# Antibody variants against a PRC-barrel domain-containing protein

The target is a PRC-barrel domain-containing protein from Halobacteriales: MVTEITDDDEGKKVVDESGDEVGIVADVQHGTAHVDPNPGVTDKVKSKLGWGDRDEDTYPLQEEMVSSVTDDEIRVNA

The starting antibody Fv, numbered sequentially along each chain, is: VH: QVQLVQSGAEVKKPGASVKVSCKASGYTFTKRGIHWVRQAPGQGLEWMGYIFARSDLAKYNEKFKGKATMTSDTSASTAYMELSSLRSDDTAVYYCARNLSASSSYLHYWGQGTTVTVSS VL: DIVMTQSPSTLSASVGDRVTITCKASQSISNYLAWYQQKPGKAPKLLISDASTLQSGVPSRFSGSGSGTEFTLTISSLQPDDFATYFCQQSRDAPWTFGQGTKLEIK

This is the structural model for those sequences.
């Protein structure tokens, strides 16, 4: 299912396949969520999300990784 | 310059509790989590968990659930770890540490360590 | 939990020697491994991330290699400042776990 991300999704928590929080949507730019990750996200999850090790505050969430968007959260295939 | 400065050494009796502080400076405290790492005398390192002030979220290594409680005070840029019901095998150096970046899985910045000694 | 096992536990060597320390994981961790150096009374210092990426300010005589389950830290020519205890750490899965340490001593 193609799920569109809009500015209304700012502030939503992002959860992995197990329901564990991996971060919060800090900003949405051009339909892309930019996530502020939690400090304990494992390298397995980061690798699936395509997040690199760089000194940034937020990381983009690729559309193909989004499995669902609810009122409260964005679920990802990680 | 990022700094983590921990509270001083503690000597406690069995059954007591202790609260170790870790004051952060040189960055926006809410943007990074504070991890806690234990090192018993002559032993290796054990990751205990983290506290993330942004969301007031603590996550624990299962081995330390019920023993450790991690909290923070954002207004003081300080993380805390409380150890309860102390036993002699809780004697260790306790470090706070921070990731390099938000997505980093390695601990680049370390406090100087706090020695907790539990003796009768 | 992923168990990290280091060998040897203690290594005696002389200035100028080439030394290799091994870290084995109980299951594949890809390249999600870091190496730390710790001197007595001091906090650990990160040397290498992602198995082989040397951290800024770390001398080039340090190198790391490996993937999957077996990893090595190599010091090509020991200096007096290198006598310390070395730990590996996996970051693939929670809880993050460390090896038991390798103490590198002056012969």
């Amino acid at each position: 299912m193609v799920t569109e991300i809009t500015d209304d999704d700012e502030g939503k928590k992002v959860v992995d396949e197990s329901g564990d929080e991996v971060g919060i949507v800090a900003d949405v730019q051009h339909g892309t969520a930019h996530v502020d990750p939690n400090p304990g996200v494992t390298d397995k999850v980061k690798s699936k999300l395509g997040w690199g090790d760089r000194d940034e505050d937020t990381y983009p969430l690729q559309e193909e990784m989004v499995s669902s968007v609810t009122d409260d959260e964005i679920r990802v295939n990680a | 310059q990022v700094q983590l400065v921990q509270s001083g050494a503690e000597v406690k009796k069995p059954g007591a509790s202790v609260k170790v502080s870790c004051k952060a400076s040189g960055y926006t405290f809410t943007k990074r989590g504070i991890h806690w790492v234990r090192q018993a005398p002559g032993q290796g390192l054990e990751w205990m968990g983290y506290i993330f002030a942004r969301s007031d979220l603590a996550k624990y290594n299962e081995k330390f659930k019920g023993k450790a409680t991690m909290t923070s005070d954002t207004s003081a840029s300080t993380a805390y770890m409380e150890l309860s019901s102390l036993r002699s095998d809780d004697t260790a150096v306790y470090y706070c540490a921070r990731n390099l970046s938000a997505s980093s899985s390695y601990l680049h910045y370390w406090g100087q360590g706090t020695t907790v000694t539990v003796s009768s | 939990d992923i168990v990290m096992t280091q060998s040897p536990s203690t290594l005696s060597a002389s200035v100028g020697d080439r030394v290799t320390i091994t870290c084995k994981a109980s299951q594949s961790i890809s390249n999600y491994l870091a190496w730390y150096q710790q001197k007595p009374g001091k906090a650990p210092k990160l040397l290498i991330s992602d198995a082989s990426t040397l951290q800024s300010g770390v001398p080039s005589r340090f190198s790391g290699s490996g993937s999957g389950t077996e990893f090595t830290l190599t010091i090509s020519s020991l200096q007096p400042d290198d006598f310390a205890t070395y730990f590996c750490q996996q970051s693939r899965d929670a809880p993050w776990t460390f090896g038991q340490g390798t103490k590198l001593e002056i012969k």

All complexes described here are computed models, and all binding outcomes are predictions rather than measurements.

## H:S104E and L:S91N

The first variant changes both the heavy (H:) and light (L:) chains; target residues carry no prefix. H:S104 in CDR-H3 grazes P39, K46 and D53, while L:S91 in CDR-L3 hydrogen-bonds to D43. Together, H:S104E and L:S91N are predicted to be tolerated, and the starting design remains the running best. Both new residues engage R54, through a salt bridge and a hydrogen bond respectively, but in a different pose that appears to offer no advantage.

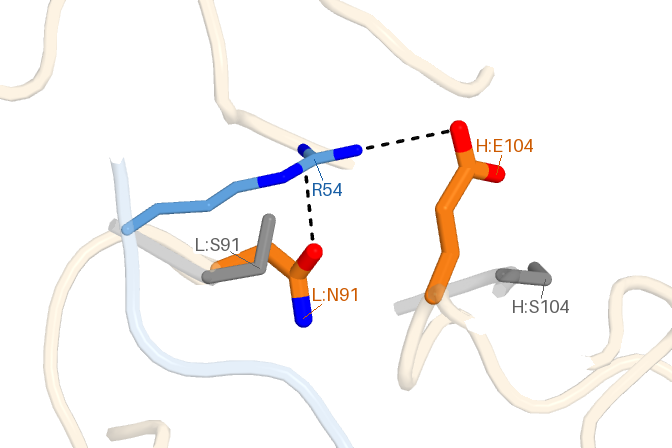
H:S104E and L:S91N near R54, with the old binder superposed on the new pose, old side chains gray, new ones orange and target residues blue. These views use one predicted model apiece and draw its polar contacts as dashes; the text follows the consensus of the predictions, so the two can differ.

## H:R54L

H:R54 in CDR-H2 forms salt bridges with E21 and D36, lies against I24 and D36, and hydrogen-bonds to N38 and the D36 backbone. Leucine here is predicted to be damaging. No reliable pose emerges, plausibly because a hydrocarbon side chain can supply none of these polar interactions.

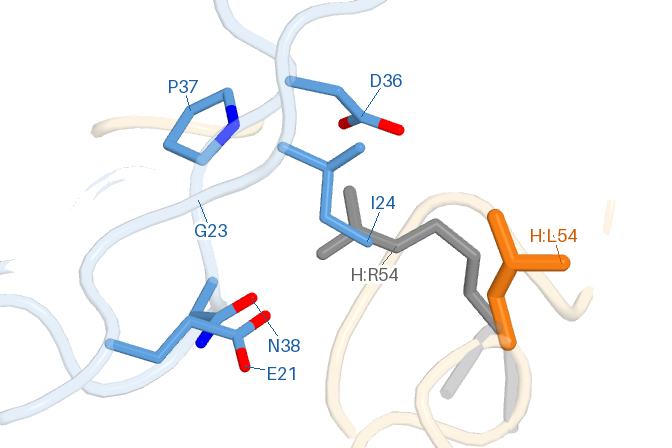
H:R54L placed in the earlier pose, beside E21, I24, D36 and N38.

## L:A94F and L:W96Y

In CDR-L3, L:A94 brushes T42 and L:W96 rests on G40. Changing them to phenylalanine and tyrosine is predicted to be damaging, and leaves the pose uncertain. Tyrosine may cover G40 less fully, or phenylalanine may crowd T42; the effects cannot be separated.

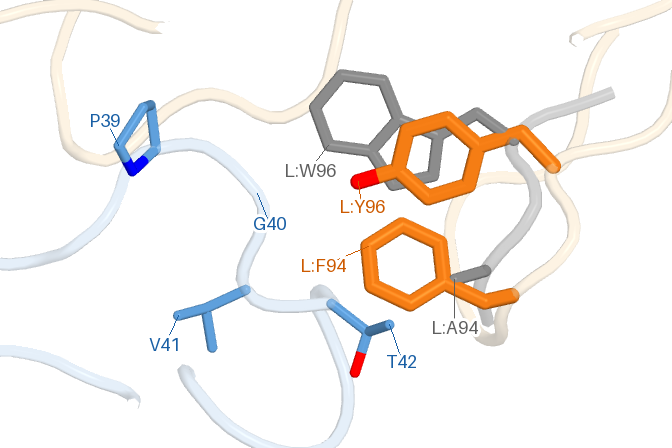
L:A94F and L:W96Y along target residues P39 to T42.

## H:Y106F and L:Y32G

H:Y106 hydrogen-bonds to D53, while L:Y32 lies against D43 and hydrogen-bonds to S47. Their replacement by phenylalanine and glycine is predicted to be tolerated, but is not carried forward. H:F106 makes no persistent contact, and L:G32 only skims D43. Like-charge approaches of L:D50 to D43 and L:R92 to K44 also disappear, which may offset the losses.

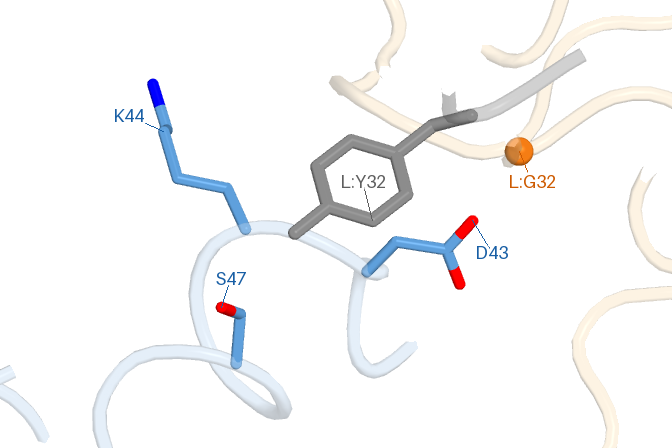
L:Y32G beside D43, K44 and S47.

## H:H35Y

H:H35 in CDR-H1 sits against P39. Tyrosine in its place is predicted to be damaging. The model settles on no clear arrangement, suggesting that the space around the proline cannot accommodate the larger side chain.

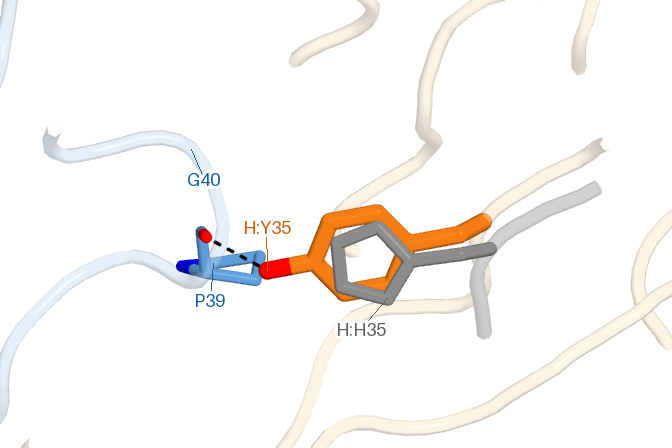
H:H35Y beside P39 and G40.

## H:G33A and H:R54I

Alanine replaces H:G33, which lightly touches P39, and isoleucine replaces H:R54, the partner of E21 and D36. The pair is predicted to be damaging, and its contacts cannot be assigned. Lost salt bridges are a likely cost, although the added methyl group may also contribute.

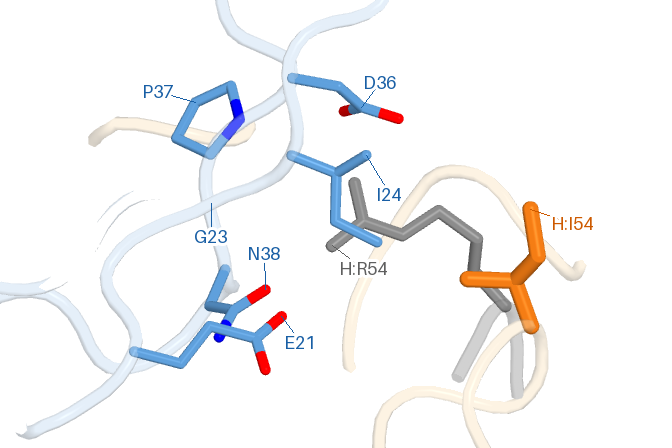
H:R54I overlaid on the earlier pose, near E21, I24 and D36.

## H:S105Y

This mutation puts tyrosine at H:S105, which hydrogen-bonds to D43 and K46. It is predicted to be damaging and yields no dependable pose. Tyrosine retains a hydroxyl, but probably holds it too far out for the same bonds while its ring crowds the target.

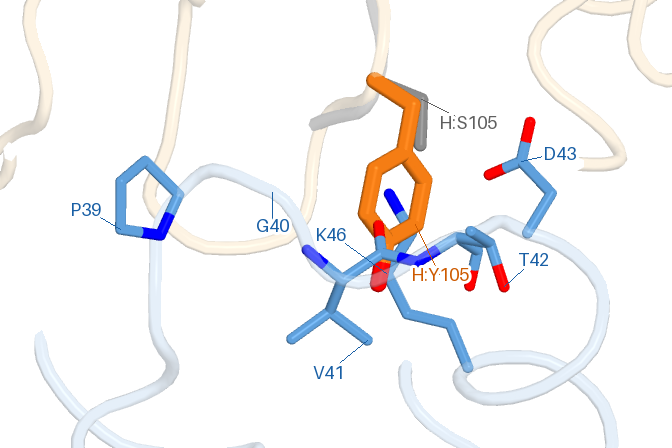
H:S105Y in the earlier pose, near P39 to D43 and K46.

## H:R54V

Valine replaces H:R54, which spans E21, I24, D36 and N38. This variant is predicted to be damaging, with its placement unresolved. Like leucine and isoleucine, valine might suit I24 but offers nothing to the neighboring carboxylates.

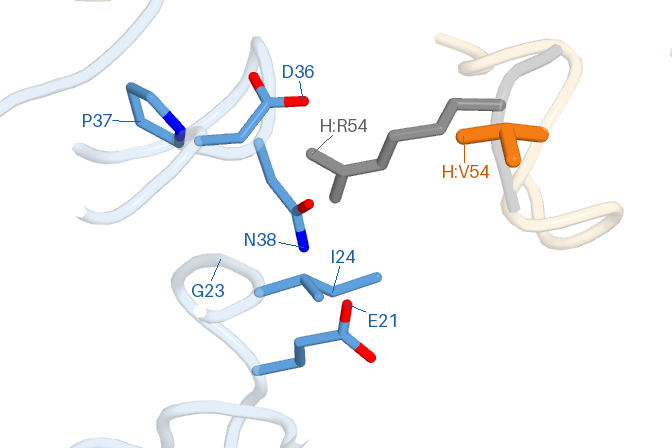
H:R54V superposed on the earlier pose, beside E21, I24, D36 and N38.

## L:D93E

L:D93 in CDR-L3 forms a salt bridge with K44. Lengthening it to glutamate is predicted to be damaging. No trustworthy pose shows why, but since the charge is conserved, side-chain reach or loop geometry seems to matter.

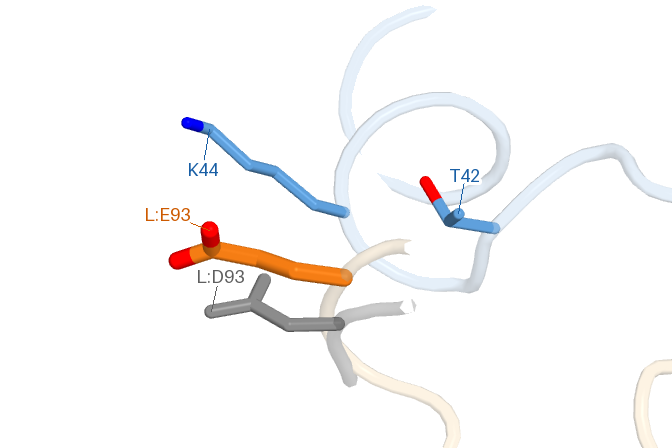
L:D93E beside T42 and K44.

## H:S101N and H:S103K

H:S101 grazes D53, R54, D55 and Y59. H:S103 is more closely engaged, hydrogen-bonding to G52 and Y59, resting against Y59 and bonding to K46 through its backbone. Substituting asparagine and lysine is predicted to be damaging, and the complex becomes poorly defined. Lysine may be too long or be repelled by K46, though neither mutation is tested alone.

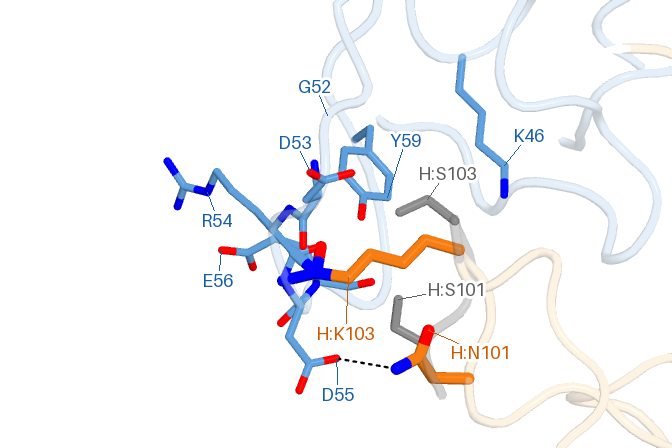
H:S101N and H:S103K among K46, G52 to E56, and Y59.

## H:K31W

H:K31 in CDR-H1 lies against D57 and forms a salt bridge with it. Tryptophan here is predicted to be damaging. Its contacts remain uncertain, but a bulky neutral ring is presumably a poor partner for this acidic loop.

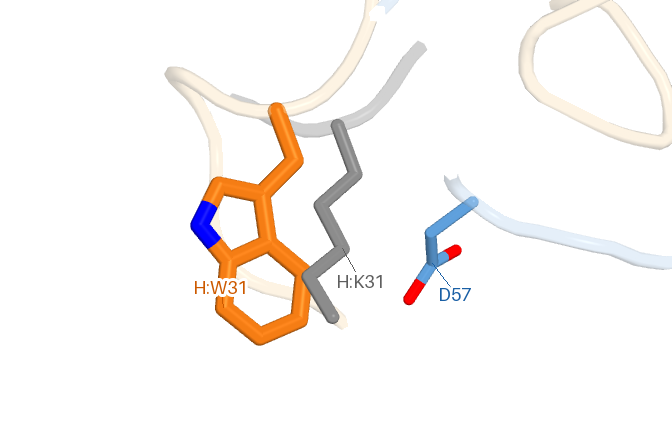
H:K31W beside D57.

## H:R54K and H:L57H

Lysine replaces H:R54 opposite E21 and D36, and histidine replaces H:L57, which just reaches N38. The combination is predicted to be damaging and gives no convincing pose. Lysine keeps the charge but may not reproduce the hydrogen bonds of arginine's broad guanidinium group; the histidine could also be responsible.

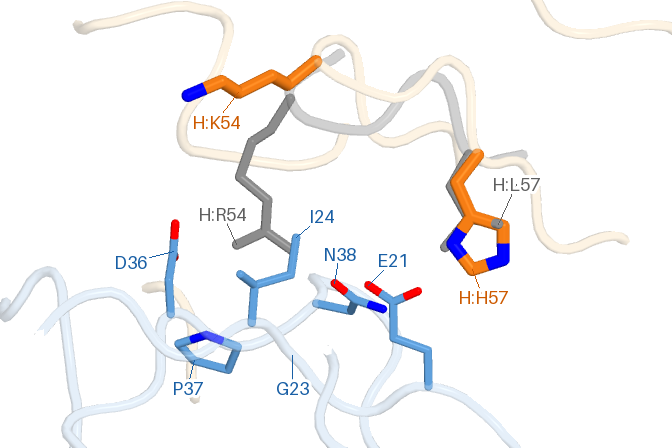
H:R54K and H:L57H in the earlier pose, near E21, D36 and N38.

## H:G33A

Here H:G33, at the edge of P39, alone becomes alanine. The change is predicted to be damaging, with no settled pose. So faint a contact does not explain the result, although a methyl group could crowd the proline or disturb a backbone conformation that favors glycine.

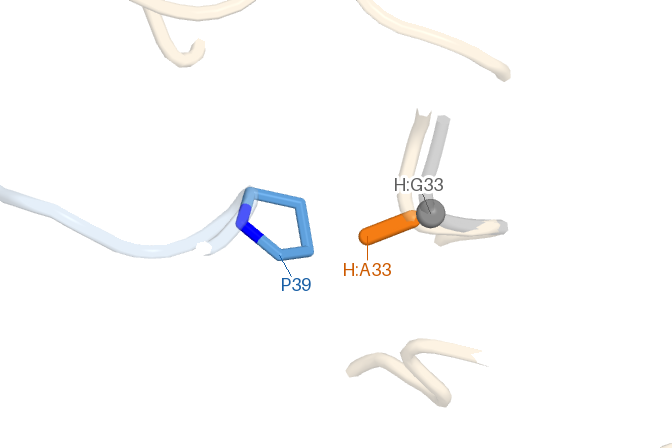
H:G33A overlaid on the earlier pose, beside P39.

## L:D93R

Arginine reverses the charge of L:D93, the salt-bridge partner of K44. This is predicted to be damaging. The pose is unreliable, but repulsion from K44 is a likely cause, and the glutamate variant suggests that extra length is also unwelcome.

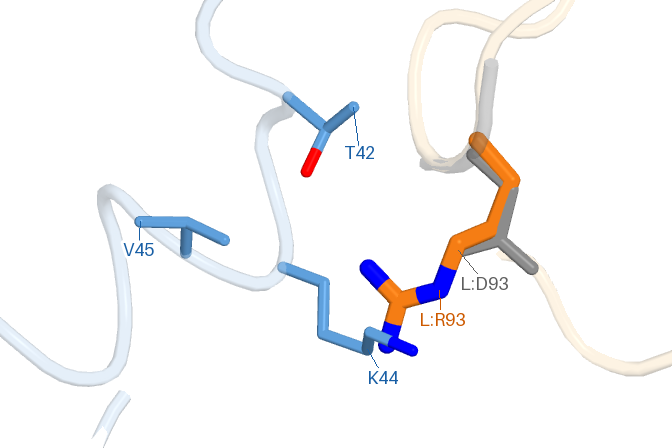
L:D93R placed in the earlier pose, near T42, K44 and V45.

## H:S105Y and L:D93S

Tyrosine replaces H:S105, which bonds to D43 and K46, while serine replaces L:D93 opposite K44. The variant is predicted to be damaging and cannot be placed with confidence. H:S105Y alone already has this effect, so the result says little about L:D93S.

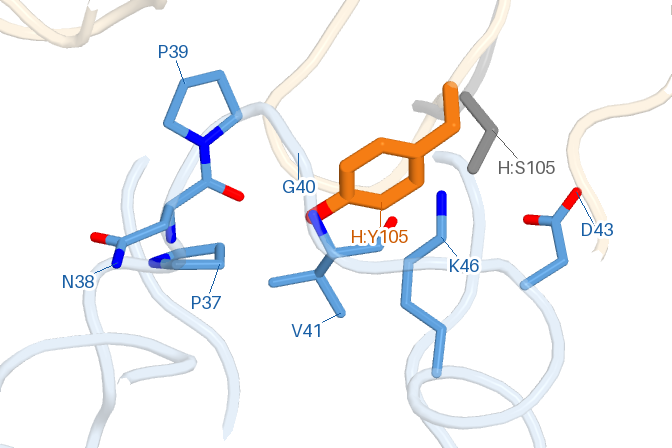
H:S105Y superposed on the earlier pose, near P39, D43 and K46.

## H:L57Y and L:A94Q

H:L57 and L:A94 make only glancing contact with N38 and T42, respectively. Changing them to tyrosine and glutamine is predicted to be advantageous, and this variant becomes the running best.

H:Y57 lies against E21, while L:Q94 rests on T42 and hydrogen-bonds to the G40 backbone. Nearby, H:Y50 gains packing and a hydrogen bond with N38, and H:F52 reaches P37, although L:Y32 loses its bond to S47. Larger side chains with polar ends appear to fill underused space, but neither mutation can be credited separately.

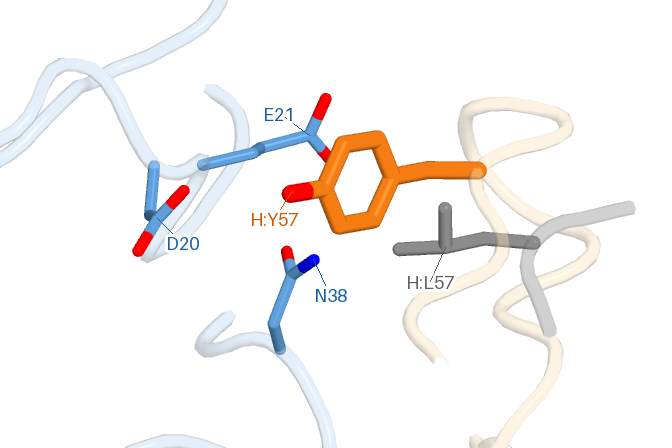
H:L57Y beside D20, E21 and N38.

## L:R92Y

In the new running best, L:R92 hydrogen-bonds through its backbone to T42 and K44, and its positive side chain lies against the likewise positive K44. Tyrosine here is predicted to be strongly advantageous and is carried forward.

L:Y92 keeps the backbone bonds and the packing without the like charge. Elsewhere, H:S103 trades its side-chain bond and packing with Y59 for a backbone hydrogen bond. The likely benefit is a neutral ring that supports the aliphatic stem of K44 without repelling its tip.

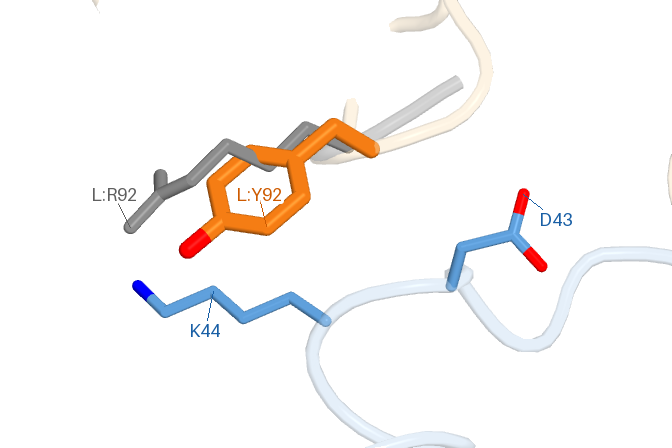
L:R92Y beside D43 and K44.

## H:Y50R and L:D93T

H:Y50 now covers N38, P39 and G40 and hydrogen-bonds to N38, while L:D93 still pairs with K44. Replacing them with arginine and threonine is predicted to be severely damaging, so the running best stands. No credible pose remains. The loss may reflect the missing aromatic surface, the missing salt bridge, or both.

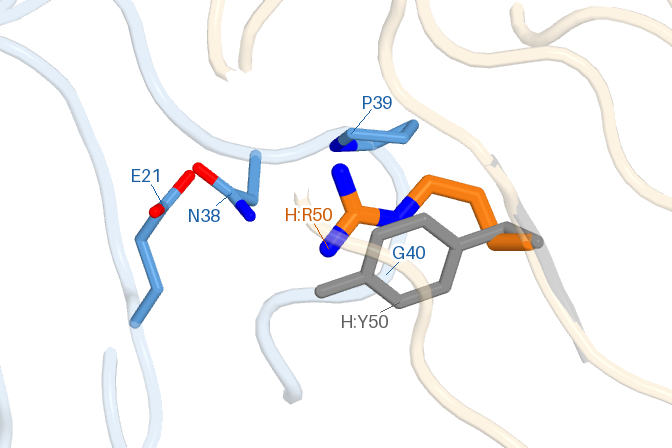
H:Y50R in the earlier pose, near E21 and N38 to G40.

## The design with H:L57Y, L:R92Y and L:A94Q

The best design overall carries these three mutations: VH: QVQLVQSGAEVKKPGASVKVSCKASGYTFTKRGIHWVRQAPGQGLEWMGYIFARSDYAKYNEKFKGKATMTSDTSASTAYMELSSLRSDDTAVYYCARNLSASSSYLHYWGQGTTVTVSS VL: DIVMTQSPSTLSASVGDRVTITCKASQSISNYLAWYQQKPGKAPKLLISDASTLQSGVPSRFSGSGSGTEFTLTISSLQPDDFATYFCQQSYDQPWTFGQGTKLEIK

It is predicted to bind far better than the starting design, and its interface is modelled with moderate confidence.

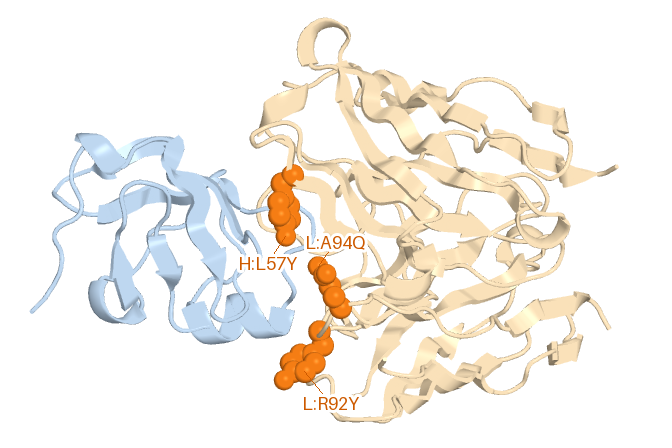
The final complex, with the target pale blue, the binder pale orange and side chains that differ from the start as orange spheres.

The predictions favor a close-fitting, largely aromatic surface around target residues P37 to G40, supplied by H:H35, H:Y50, H:F52 and L:W96, with glycine retained at H:G33. On the acidic flanks they favor positive side chains, particularly H:R54 near E21 and D36. H:K31 is also preferred to tryptophan, although H:R32 provides the salt bridge to D57 in the final model.

Along T42 to K46, the preferred partners are small hydrogen-bonding residues at H:S105 and probably H:S103, a short acid at L:D93 and a neutral aromatic at L:Y92. H:Y57 and L:Q94 are favored as a pair, extending contact at E21, G40 and T42.

The predictions disfavor aliphatic replacements for H:R54, added bulk at H:G33, H:H35 or H:S105, a longer acid at L:D93, and positive charge beside K44.